Antibody substitutions against a Pseudidiomarina TetR regulator

The target is a TetR-family transcriptional regulator from Pseudidiomarina, possibly just one domain of it. The site spans helices and loops near its N-terminus, plus a stretch further along the chain.

Target sequence: MVRRTKADALETRSALLDAAEQLFSEQGVTNTSMMQVAEAANMTRGAIYHHFKNKLDLIDSLMERVRLPVDEMRCQVQANSPNNPLEQITLRSQKFIRHAHDDPHTRALVEILLHKCEYVDDVLPIKTRHLTGRNECITDVQQLFELAIEKQQLPKSVKPHAATVGLFSLIDGLMYNWLLDKDYFDLLSVAEQSIQAYLNGLARKA

Starting antibody Fv: VH: QVQLKQSDAELVKPGASVKISCKASGYKSTSLLTHWVKQKPEQGLDWIGYIFANLGKIKYNEKFKDKVTLTADKSSSTASMHLNSLTSEDSAVYFCKRNKNNLYYWGQGTTLTVSS VL: DILMTQSHKFMSTSVGDRVSITCKASQDIDNELAWYQQKPGRSPKVLIYSATIRHTGVPDRFTGSGSGTDFTLTISNVQSEDLTDYFCQQSDSSRLTFGVGTKLELK

A model of the two together, with the target as the first chain:
């Protein structure tokens, strides 16, 4: 009985998240109400507010749902290449883009954050929450760039913070443009070439 | 420019059935959420229902549930509305609408005339 | 269903005037309200969404205000092309409902 009640609550929560994901992807965050999400999941206004405080909480929950697989990927790369920070940067970048390309939930979240949130002031808390998470990831990858310099995989002339911000901007730009017109280019092949060219360029001696 | 293109005006007899289609024009679109609205001359707008193909959800206004069937074809990016057992009360302009982000799209409208 | 009420079917104004059109919801819809302009024989054109946000390309003279149940569309410096129909739409529920409209006339 208790086991069944908790499983029912998790199914309800997941259905609300799936509905929110699809509505945000279709009509944007500003044009989607909490009641519309509930209705799309065949639930009441009371039911959605039992699980989620507001639209920011929905977005936070969508981000968390994607974060777990990304964290597992990071741990796997570190375990398989513990003494090769440049390889870790390369593999994490490539695996993230492949996951965003292949996984519907990750693809939808990336589209929501890049294209569906930034037109209206009432999404500012969502932007702030996203920026906080991004900056934590930047700090983590920047430490890998610092280690890569220590191990002489990159020259000392490389500035770790700038290198990291450049890499994140490259990845965001590729996904941003691909999501505008998915038929225009092959995200995986272009990203592989672009990331490799970027890292090779950083590795060149001045 | 991007527009929702609806099928042409229809003149039909009472008791017939009609299909009104709605497709995005001007770029490739996989519209997943389409609302349908009825407007009679000099009257307000009545919401008929919506279809959200990606979630498998269809919702009808109770006034129209026995009159209307909504369908969608993802491969052609086309939403359609079937009206059955037509009477003169069904004579109206019918619109499809959708919100894509902050962009509000309405079809040009399809005029249905049911005449005896 | 959420009933949307516009109290005036017709309003008379002159070019250059300021006019306010009101819309009342039968329940709290927060800011989930849009204002539309519709010319005869044409599709509705959105002016304001989320109660206060002007849609792209809409002139500054159109301003939306209100939240909860009471909403207002204000047209400053009315132009001759503004003399047409205006209605509100709630989207707090996906079961959309519309005001019956207010026709703005020259007098």
């Amino acid at each position: 009985m208790v086991r069944r009640t908790k499983a029912d609550a998790l199914e309800t929560r997941s259905a609300l998240l799936d509905a929110a994901e699809q509505l945000f992807s279709e009509q944007g965050v500003t044009n989607t109400s909490m009641m519309q999400v509930a209705e799309a999941a065949n639930m009441t206004r009371g039911a959605i507010y039992h699980h989620f405080k507001n639209k920011l909480d929905l977005i936070d929950s969508l981000m968390e749902r994607v974060r777990l697989p990304v964290d597992e990927m990071r741990c796997q790369v570190q375990a398989n290449s513990p003494n090769n920070p440049l390889e870790q940067i390369t593999l994490r970048s490539q695996k993230f883009i492949r996951h965003a390309h292949d996984d519907p939930h990750t693809r939808a979240l990336v589209e929501i954050l890049l294209h569906k949130c930034e037109y209206v002031d009432d999404v500012l808390p969502i932007k702030t929450r996203h920026l906080t998470g991004r900056n934590e990831c930047i700090t983590d990858v920047q430490q890998l760039f610092e280690l890569a310099i220590e191990k002489q995989q990159l020259p000392k002339s490389v500035k770790p913070h700038a290198a990291t911000v450049g890499l994140f901007s490259l990845i965001d730009g590729l996904m941003y443009n691909w999501l505008l017109d998915k038929d225009y280019f092959d995200l995986l092949s272009v990203a592989e070439q672009s990331i490799q060219a970027y890292l090779n360029g950083l590795a060149r001696k001045a | 420019q991007v527009q929702l293109k609806q099928s042409d005006a229809e003149l039909v007899k009472p008791g017939a059935s009609v299909k009104i289609s709605c497709k995005a024009s001007g770029y490739k679109s996989t519209s997943l959420l389409t609302h349908w609205v009825k407007q009679k001359p000099e009257q307000g707008l009545d919401w008929i229902g919506y279809i959200f193909a990606n979630l498998g959800k269809i919702k009808y206004n109770e006034k129209f549930k026995d009159k209307v069937t909504l369908t969608a074809d993802k491969s052609s990016s086309t939403a359609s509305m079937h009206l059955n057992s037509l009477t003169s009360e069904d004579s109206a302009v019918y619109f499809c609408k959708r919100n894509k982000n902050n962009l509000y799209y309405w079809g040009q409208g399809t005029t249905l005339t049911v005449s005896s | 269903d959420i009933l949307m009420t516009q109290s005036h079917k017709f309003m008379s104004t002159s070019v250059g005037d300021r006019v306010s059109i009101t819309c009342k919801a039968s329940q709290d819809i927060d800011n989930e309200l849009a204002w539309y302009q519709q010319k005869p024989g044409r599709s509705p054109k959105v002016l304001i969404y989320s109660a206060t946000i002007r849609h792209t390309g809409v002139p500054d003279r159109f301003t939306g205000s209100g939240s909860g149940t009471d909403f207002t569309l204000t047209i400053s410096n009315v132009q001759s092309e503004d003399l047409t129909d205006y209605f509100c739409q709630q989207s707090d529920s996906s079961r959309l409902t519309f005001g019956v409209g207010t026709k703005l006339e020259l007098k």

HC and LC mark the antibody's heavy and light chains, each numbered sequentially, and unprefixed residues are the target's. All structures and binding changes here are computed, not measured. Each variant is built on and compared with the reference, the best design so far.

Is HC F52→L with LC D30→E and LC S93→E a predicted upgrade? HC F52 packs against Q22 and L23, LC D30 has no steady contact, and LC S93 touches M35 and hydrogen-bonds to E39. No, a large downgrade, with no reliable pose. Leucine offers less surface than the ring, and the glutamate replacing serine may repel E39.

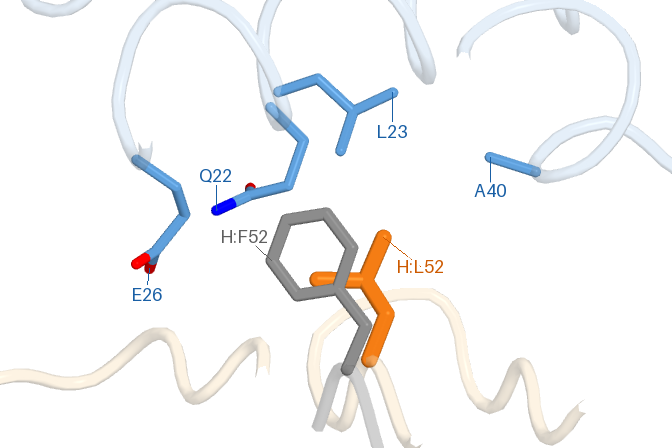
HC F52→L near Q22, L23, E26 and A40, with the old side chain gray, the new one orange and target residues blue. In every panel, a dashed line is a polar contact in that particular model; only those that persist from model to model count as bonds in the text.

Should we expect HC N54→Y, HC Y104→R and LC D92→T to boost binding? HC N54 and HC Y104 hydrogen-bond to Q22 and N31 respectively, while LC D92 makes a backbone hydrogen bond with S33 and a salt bridge with R45. No, expect a steep decline. The placement becomes uncertain, perhaps because tyrosine crowds Q22 or threonine cannot balance R45's charge.

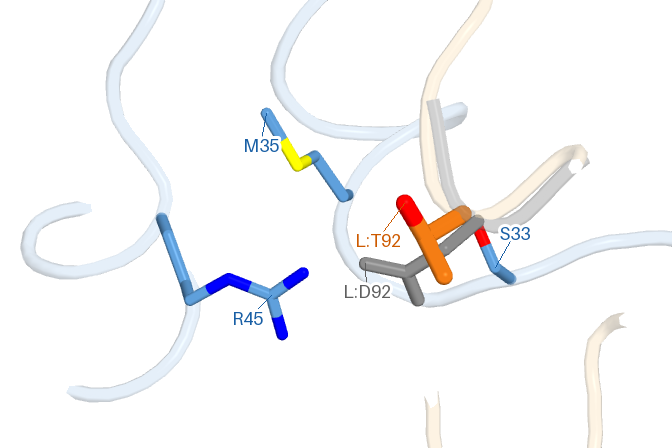
LC D92→T, overlaid on the reference pose, near S33, M35 and R45.

True or false: HC N54→D, HC K57→P and LC Y49→N leave predicted binding about equal? HC N54 bonds to Q22, HC K57 grazes A40 and N42, and framework residue LC Y49 rests on T30. False; the variant fares far worse and finds no convincing pose. Proline may distort CDR-H2, and asparagine gives up the ring covering T30.

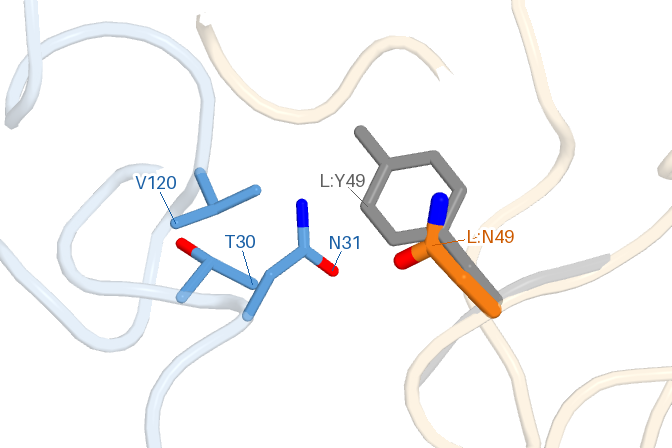
LC Y49→N, overlaid on the reference pose, near T30, N31 and V120.

Do HC Y50→V, HC N101→H and LC S93→L make a tighter or looser predicted binder? HC Y50 brushes A40 and LC S93 bonds to E39. HC N101 bonds to E26 and N31 through backbone atoms, and to K116. Much looser, without a dependable pose. Histidine may fit poorly in that closely bonded spot, and leucine has no hydroxyl for E39.

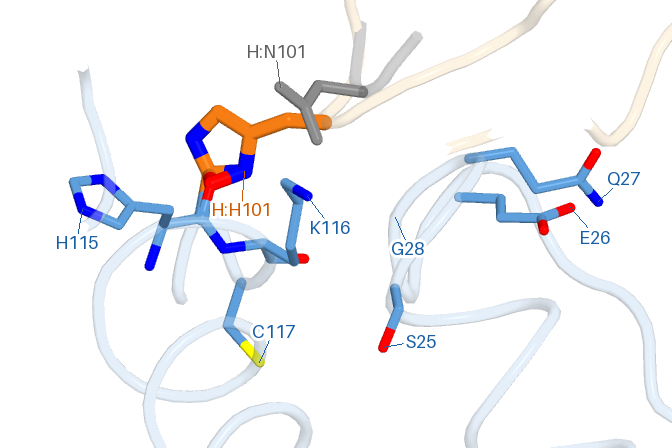
HC N101→H near E26, Q27, G28 and K116.

Which is predicted to bind more tightly, the reference or a variant with HC L32→F, HC T34→M and LC E32→N? HC L32 grazes E26, HC T34 has no steady contact, and LC E32 lies against S33. The reference, by far. The variant cannot be placed confidently, a loss these few contacts do not explain.

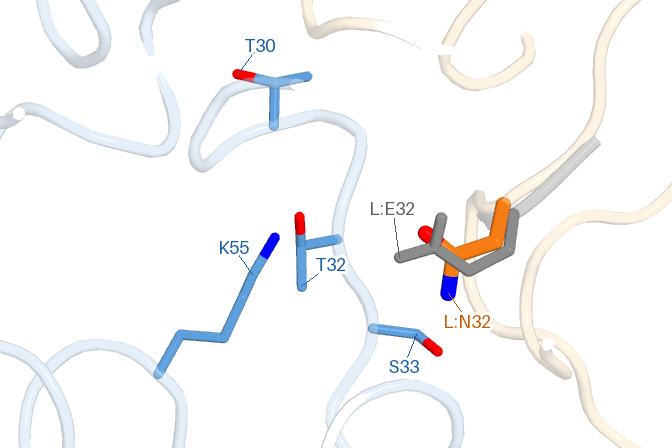
LC E32→N, overlaid on the reference pose, near T30, T32, S33 and K55.

Do HC L33→K, LC Y49→W and LC D92→E make the modelled association less stable? The old residues meet E26, T30 and the S33/R45 pair, respectively. Yes, far less stable, with no trustworthy pose. Although lysine could complement E26, all three side chains grow and may no longer fit.

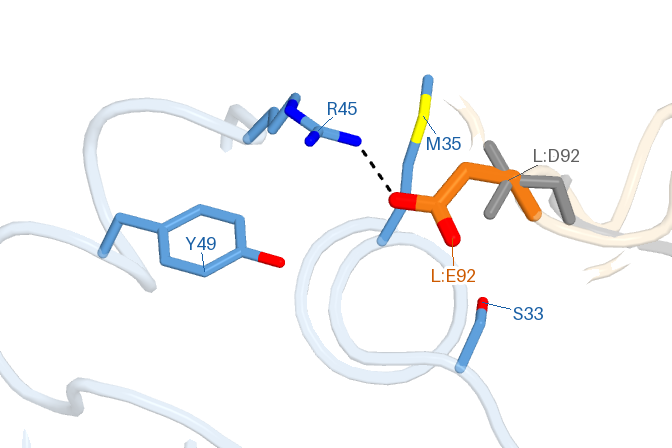
LC D92→E near the target's S33, M35, R45 and Y49.

Is HC L55→F with HC Y104→I and LC S50→R a predicted upgrade? HC L55 sits against A19 and Q22, HC Y104 bonds to N31, and LC S50 skims T30. No, more of a sidegrade, so the reference stays. Phenylalanine adds contact with D18 and A40, but isoleucine loses N31. Arginine packs against T30 and pairs with D122, yet approaches the positive K55. Gains and losses plausibly cancel.

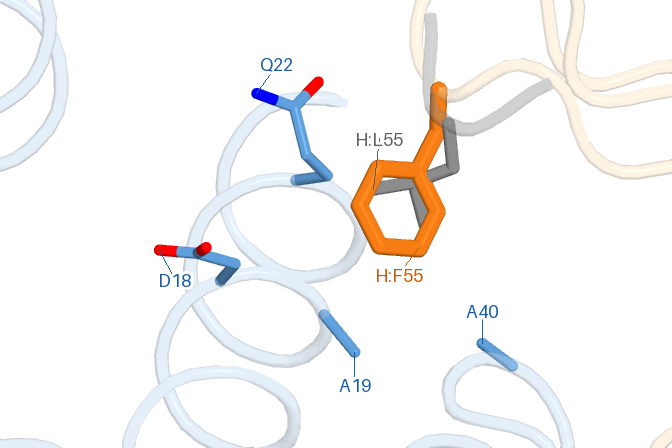
HC L55→F near D18, A19, Q22 and A40.

Should we expect HC N54→M and LC S93→I to boost binding? The old side chains hydrogen-bond to Q22 and E39, respectively. No, expect a large decline, with the pose unresolved. Methionine may be too long beside Q22, and isoleucine would leave E39's carboxylate facing hydrocarbon.

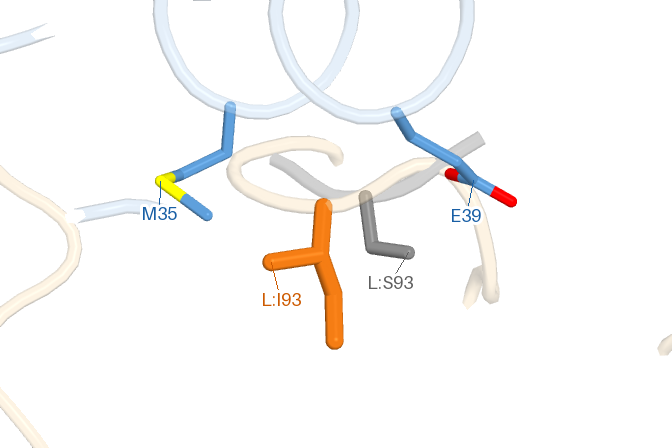
LC S93→I near M35 and E39.

True or false: HC K57→L and LC E32→T leave predicted binding about equal? HC K57 lightly touches A40 and N42, and LC E32 rests on S33. False; the variant does worse and lacks a clear pose. Shorter side chains may fall short of the target, though the contacts establish no cause.

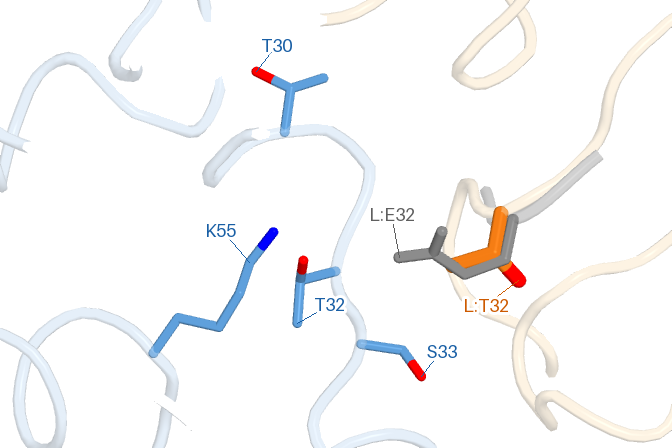
LC E32→T near T30, T32, S33 and K55.

Do HC N54→A, LC E32→H and LC L96→Y make a tighter or looser predicted binder? HC N54 bonds to Q22, LC E32 touches S33, and LC L96 has no steady contact. Tighter, and all three enter the reference. Alanine packs against Q22, histidine keeps the S33 contact, and tyrosine stays clear of the target, while HC S29 and HC S31 now engage E26. The old Q22 hydrogen bond seems dispensable. A small neutral side chain may seat CDR-H2 better, though no substitution is isolated.

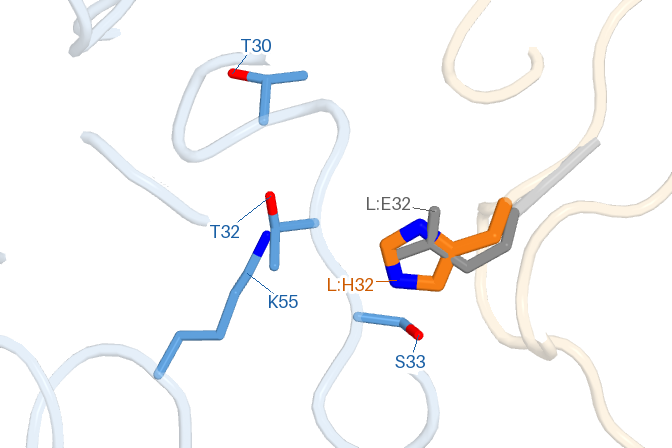
LC E32→H near T30, T32, S33 and K55.

Which is predicted to bind more tightly, this reference or a variant with HC S31→D, HC A53→T and LC I53→R? HC S31 bonds to E26, HC A53 has no steady contact, and LC I53 skims T30, E118, V120 and D121. The variant, which becomes the reference. Arginine hydrogen-bonds to T30 and forms salt bridges with E118 and D122, while aspartate only grazes E26 and threonine adds no contact. Matching the acidic patch probably outweighs the heavy chain's lost hydrogen bonds to E26, N31 and E118.

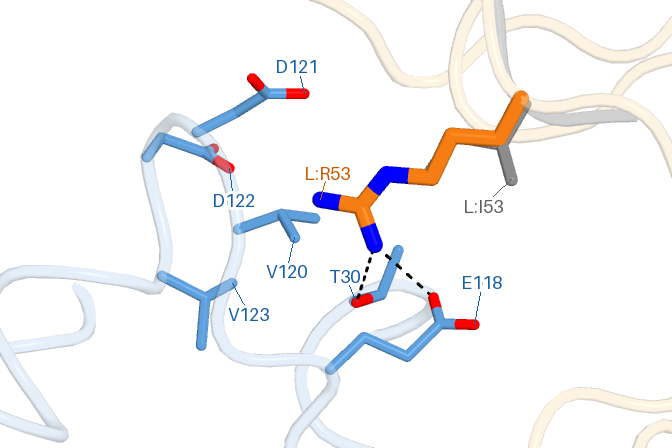
LC I53→R near T30, E118, V120, D121 and D122.

Do HC S29→N, HC N99→I and LC D92→E make the modelled association less stable? HC S29 brushes E26, HC N99 brushes E26 and Q27, and LC D92 holds S33 and R45. No, stability is about the same, and the reference stands. Isoleucine packs against Q27 and N31, while asparagine makes no steady contact. Glutamate keeps S33 and reaches M35 but loses R45 despite its charge, which may offset the new packing.

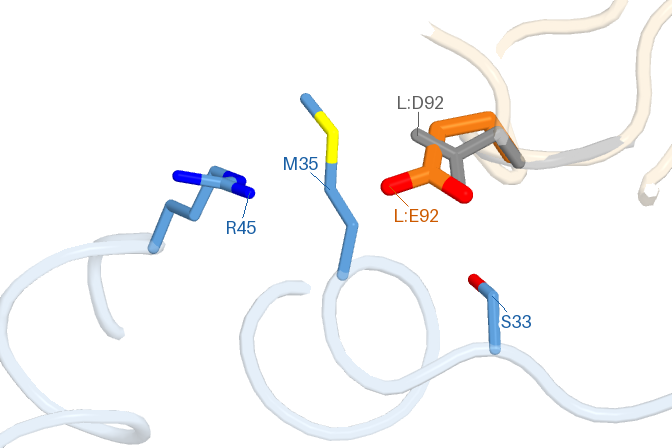
LC D92→E near S33, M35 and R45.

Is HC L55→V with LC D92→S and LC Y96→K a predicted upgrade? HC L55 covers A19 and Q22, LC D92 holds S33 and R45, and LC Y96 has no steady contact. No, a large downgrade. Valine no longer reaches A19, serine keeps the backbone bond to S33 but loses R45, and lysine merely grazes Q36. Lost packing and charge pairing probably add up.

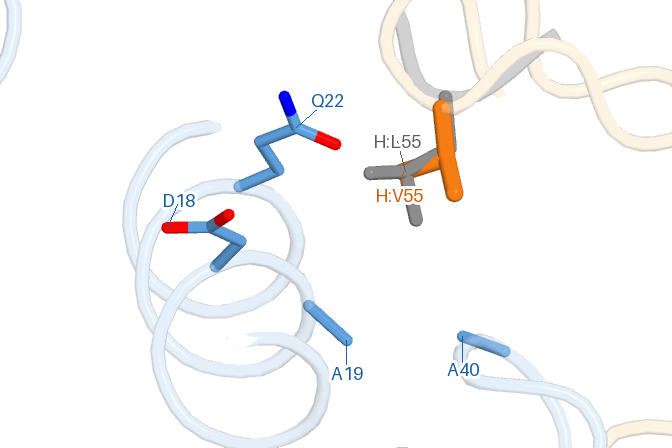
HC L55→V near D18, A19, Q22 and A40.

Should we expect HC D31→T, HC N102→D and LC S93→I to boost binding? HC D31 skims E26, HC N102 bonds to N31 and touches E118, and LC S93 bonds to E39. No, expect a sharp decline. Threonine packs against E26, but HC K100 loses its salt bridge there. Aspartate brings negative charge beside E118, and isoleucine trades the E39 bond for contact with M35. Both acidic residues probably suffer from these new neighbors.

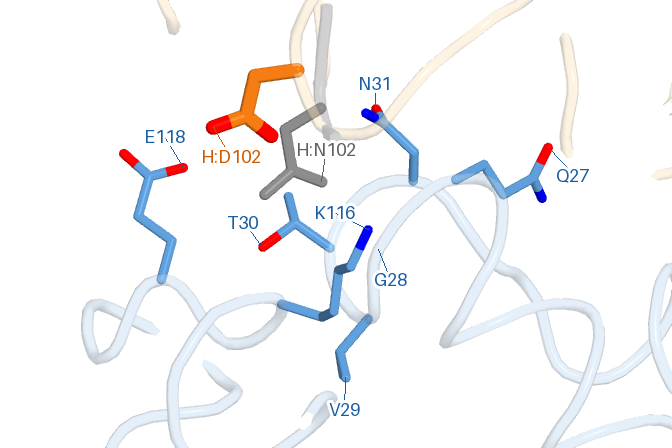
HC N102→D near T30, N31, K116 and E118.

True or false: HC F52→Y, HC N99→R and LC Y96→Q leave predicted binding about equal? HC F52 covers Q22, L23 and E26, HC N99 grazes E26 and Q27, and LC Y96 has no steady contact. False; the variant is far worse. Tyrosine gains a hydrogen bond to Q22's backbone, arginine gains one to N31, and glutamine remains out of contact. However, HC L33 leaves E26, HC K59 loses E39, and HC Y104 loses its N31 bond, suggesting that the larger side chains displace their neighbors.

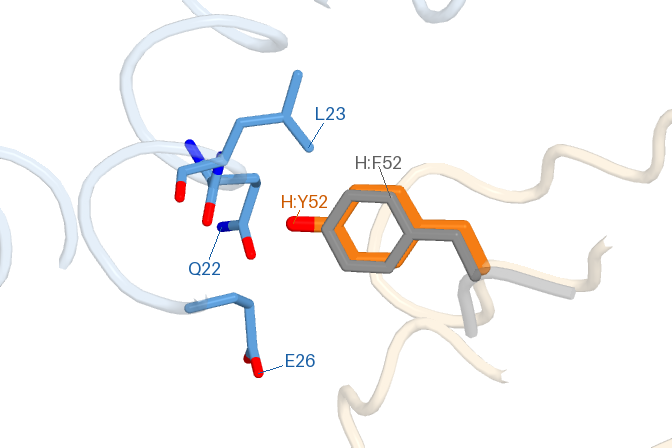
HC F52→Y near Q22, L23 and E26.

Do HC L32→F and HC N99→I make a tighter or looser predicted binder? HC L32 now has no steady contact, and HC N99 brushes E26 and Q27. Tighter, and both are kept. Phenylalanine just reaches E26, while isoleucine packs against Q27 and N31. This time LC D92 retains R45, which may let that packing pay off, though the phenylalanine could also contribute.

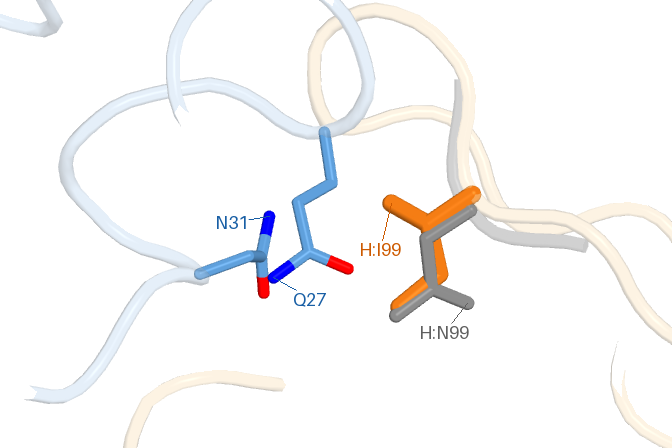
HC N99→I near Q27 and N31.

This variant is the best overall, predicted to bind far better than the start. It carries HC S31→D, L32→F, A53→T, N54→A and N99→I, with LC E32→H, I53→R and L96→Y.

Final sequence: VH: QVQLKQSDAELVKPGASVKISCKASGYKSTDFLTHWVKQKPEQGLDWIGYIFTALGKIKYNEKFKDKVTLTADKSSSTASMHLNSLTSEDSAVYFCKRIKNNLYYWGQGTTLTVSS VL: DILMTQSHKFMSTSVGDRVSITCKASQDIDNHLAWYQQKPGRSPKVLIYSATRRHTGVPDRFTGSGSGTDFTLTISNVQSEDLTDYFCQQSDSSRYTFGVGTKLELK

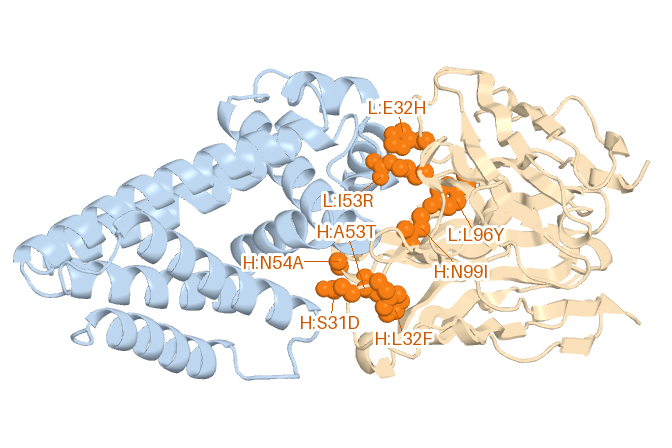
The final complex, with the target pale blue, the binder pale orange and side chains that differ from the start as orange spheres.

Since substitutions came in groups, individual preferences remain inferences. Against the helix bearing A19, Q22 and L23, the predictions favor nonpolar packing: phenylalanine at HC 52, a small residue at HC 54 and something at least leucine-sized at HC 55. In CDR-H3 they favor isoleucine at HC 99 against Q27 and N31, lysine at HC 100 for E26, and neutral hydrogen-bonding residues at HC 101, 102 and 104 for E26, N31 and E118.

On the light chain, they favor tyrosine at LC 49 over T30, arginine at LC 53 for the acidic E118–D122 loop, histidine at LC 32 against S33, aspartate at LC 92 for R45, and serine at LC 93 for E39. They argue against acids facing E39 or E118, hydrophobic residues at LC 93, bulk at HC 54, and new hydrogen bonds won at the expense of neighboring contacts.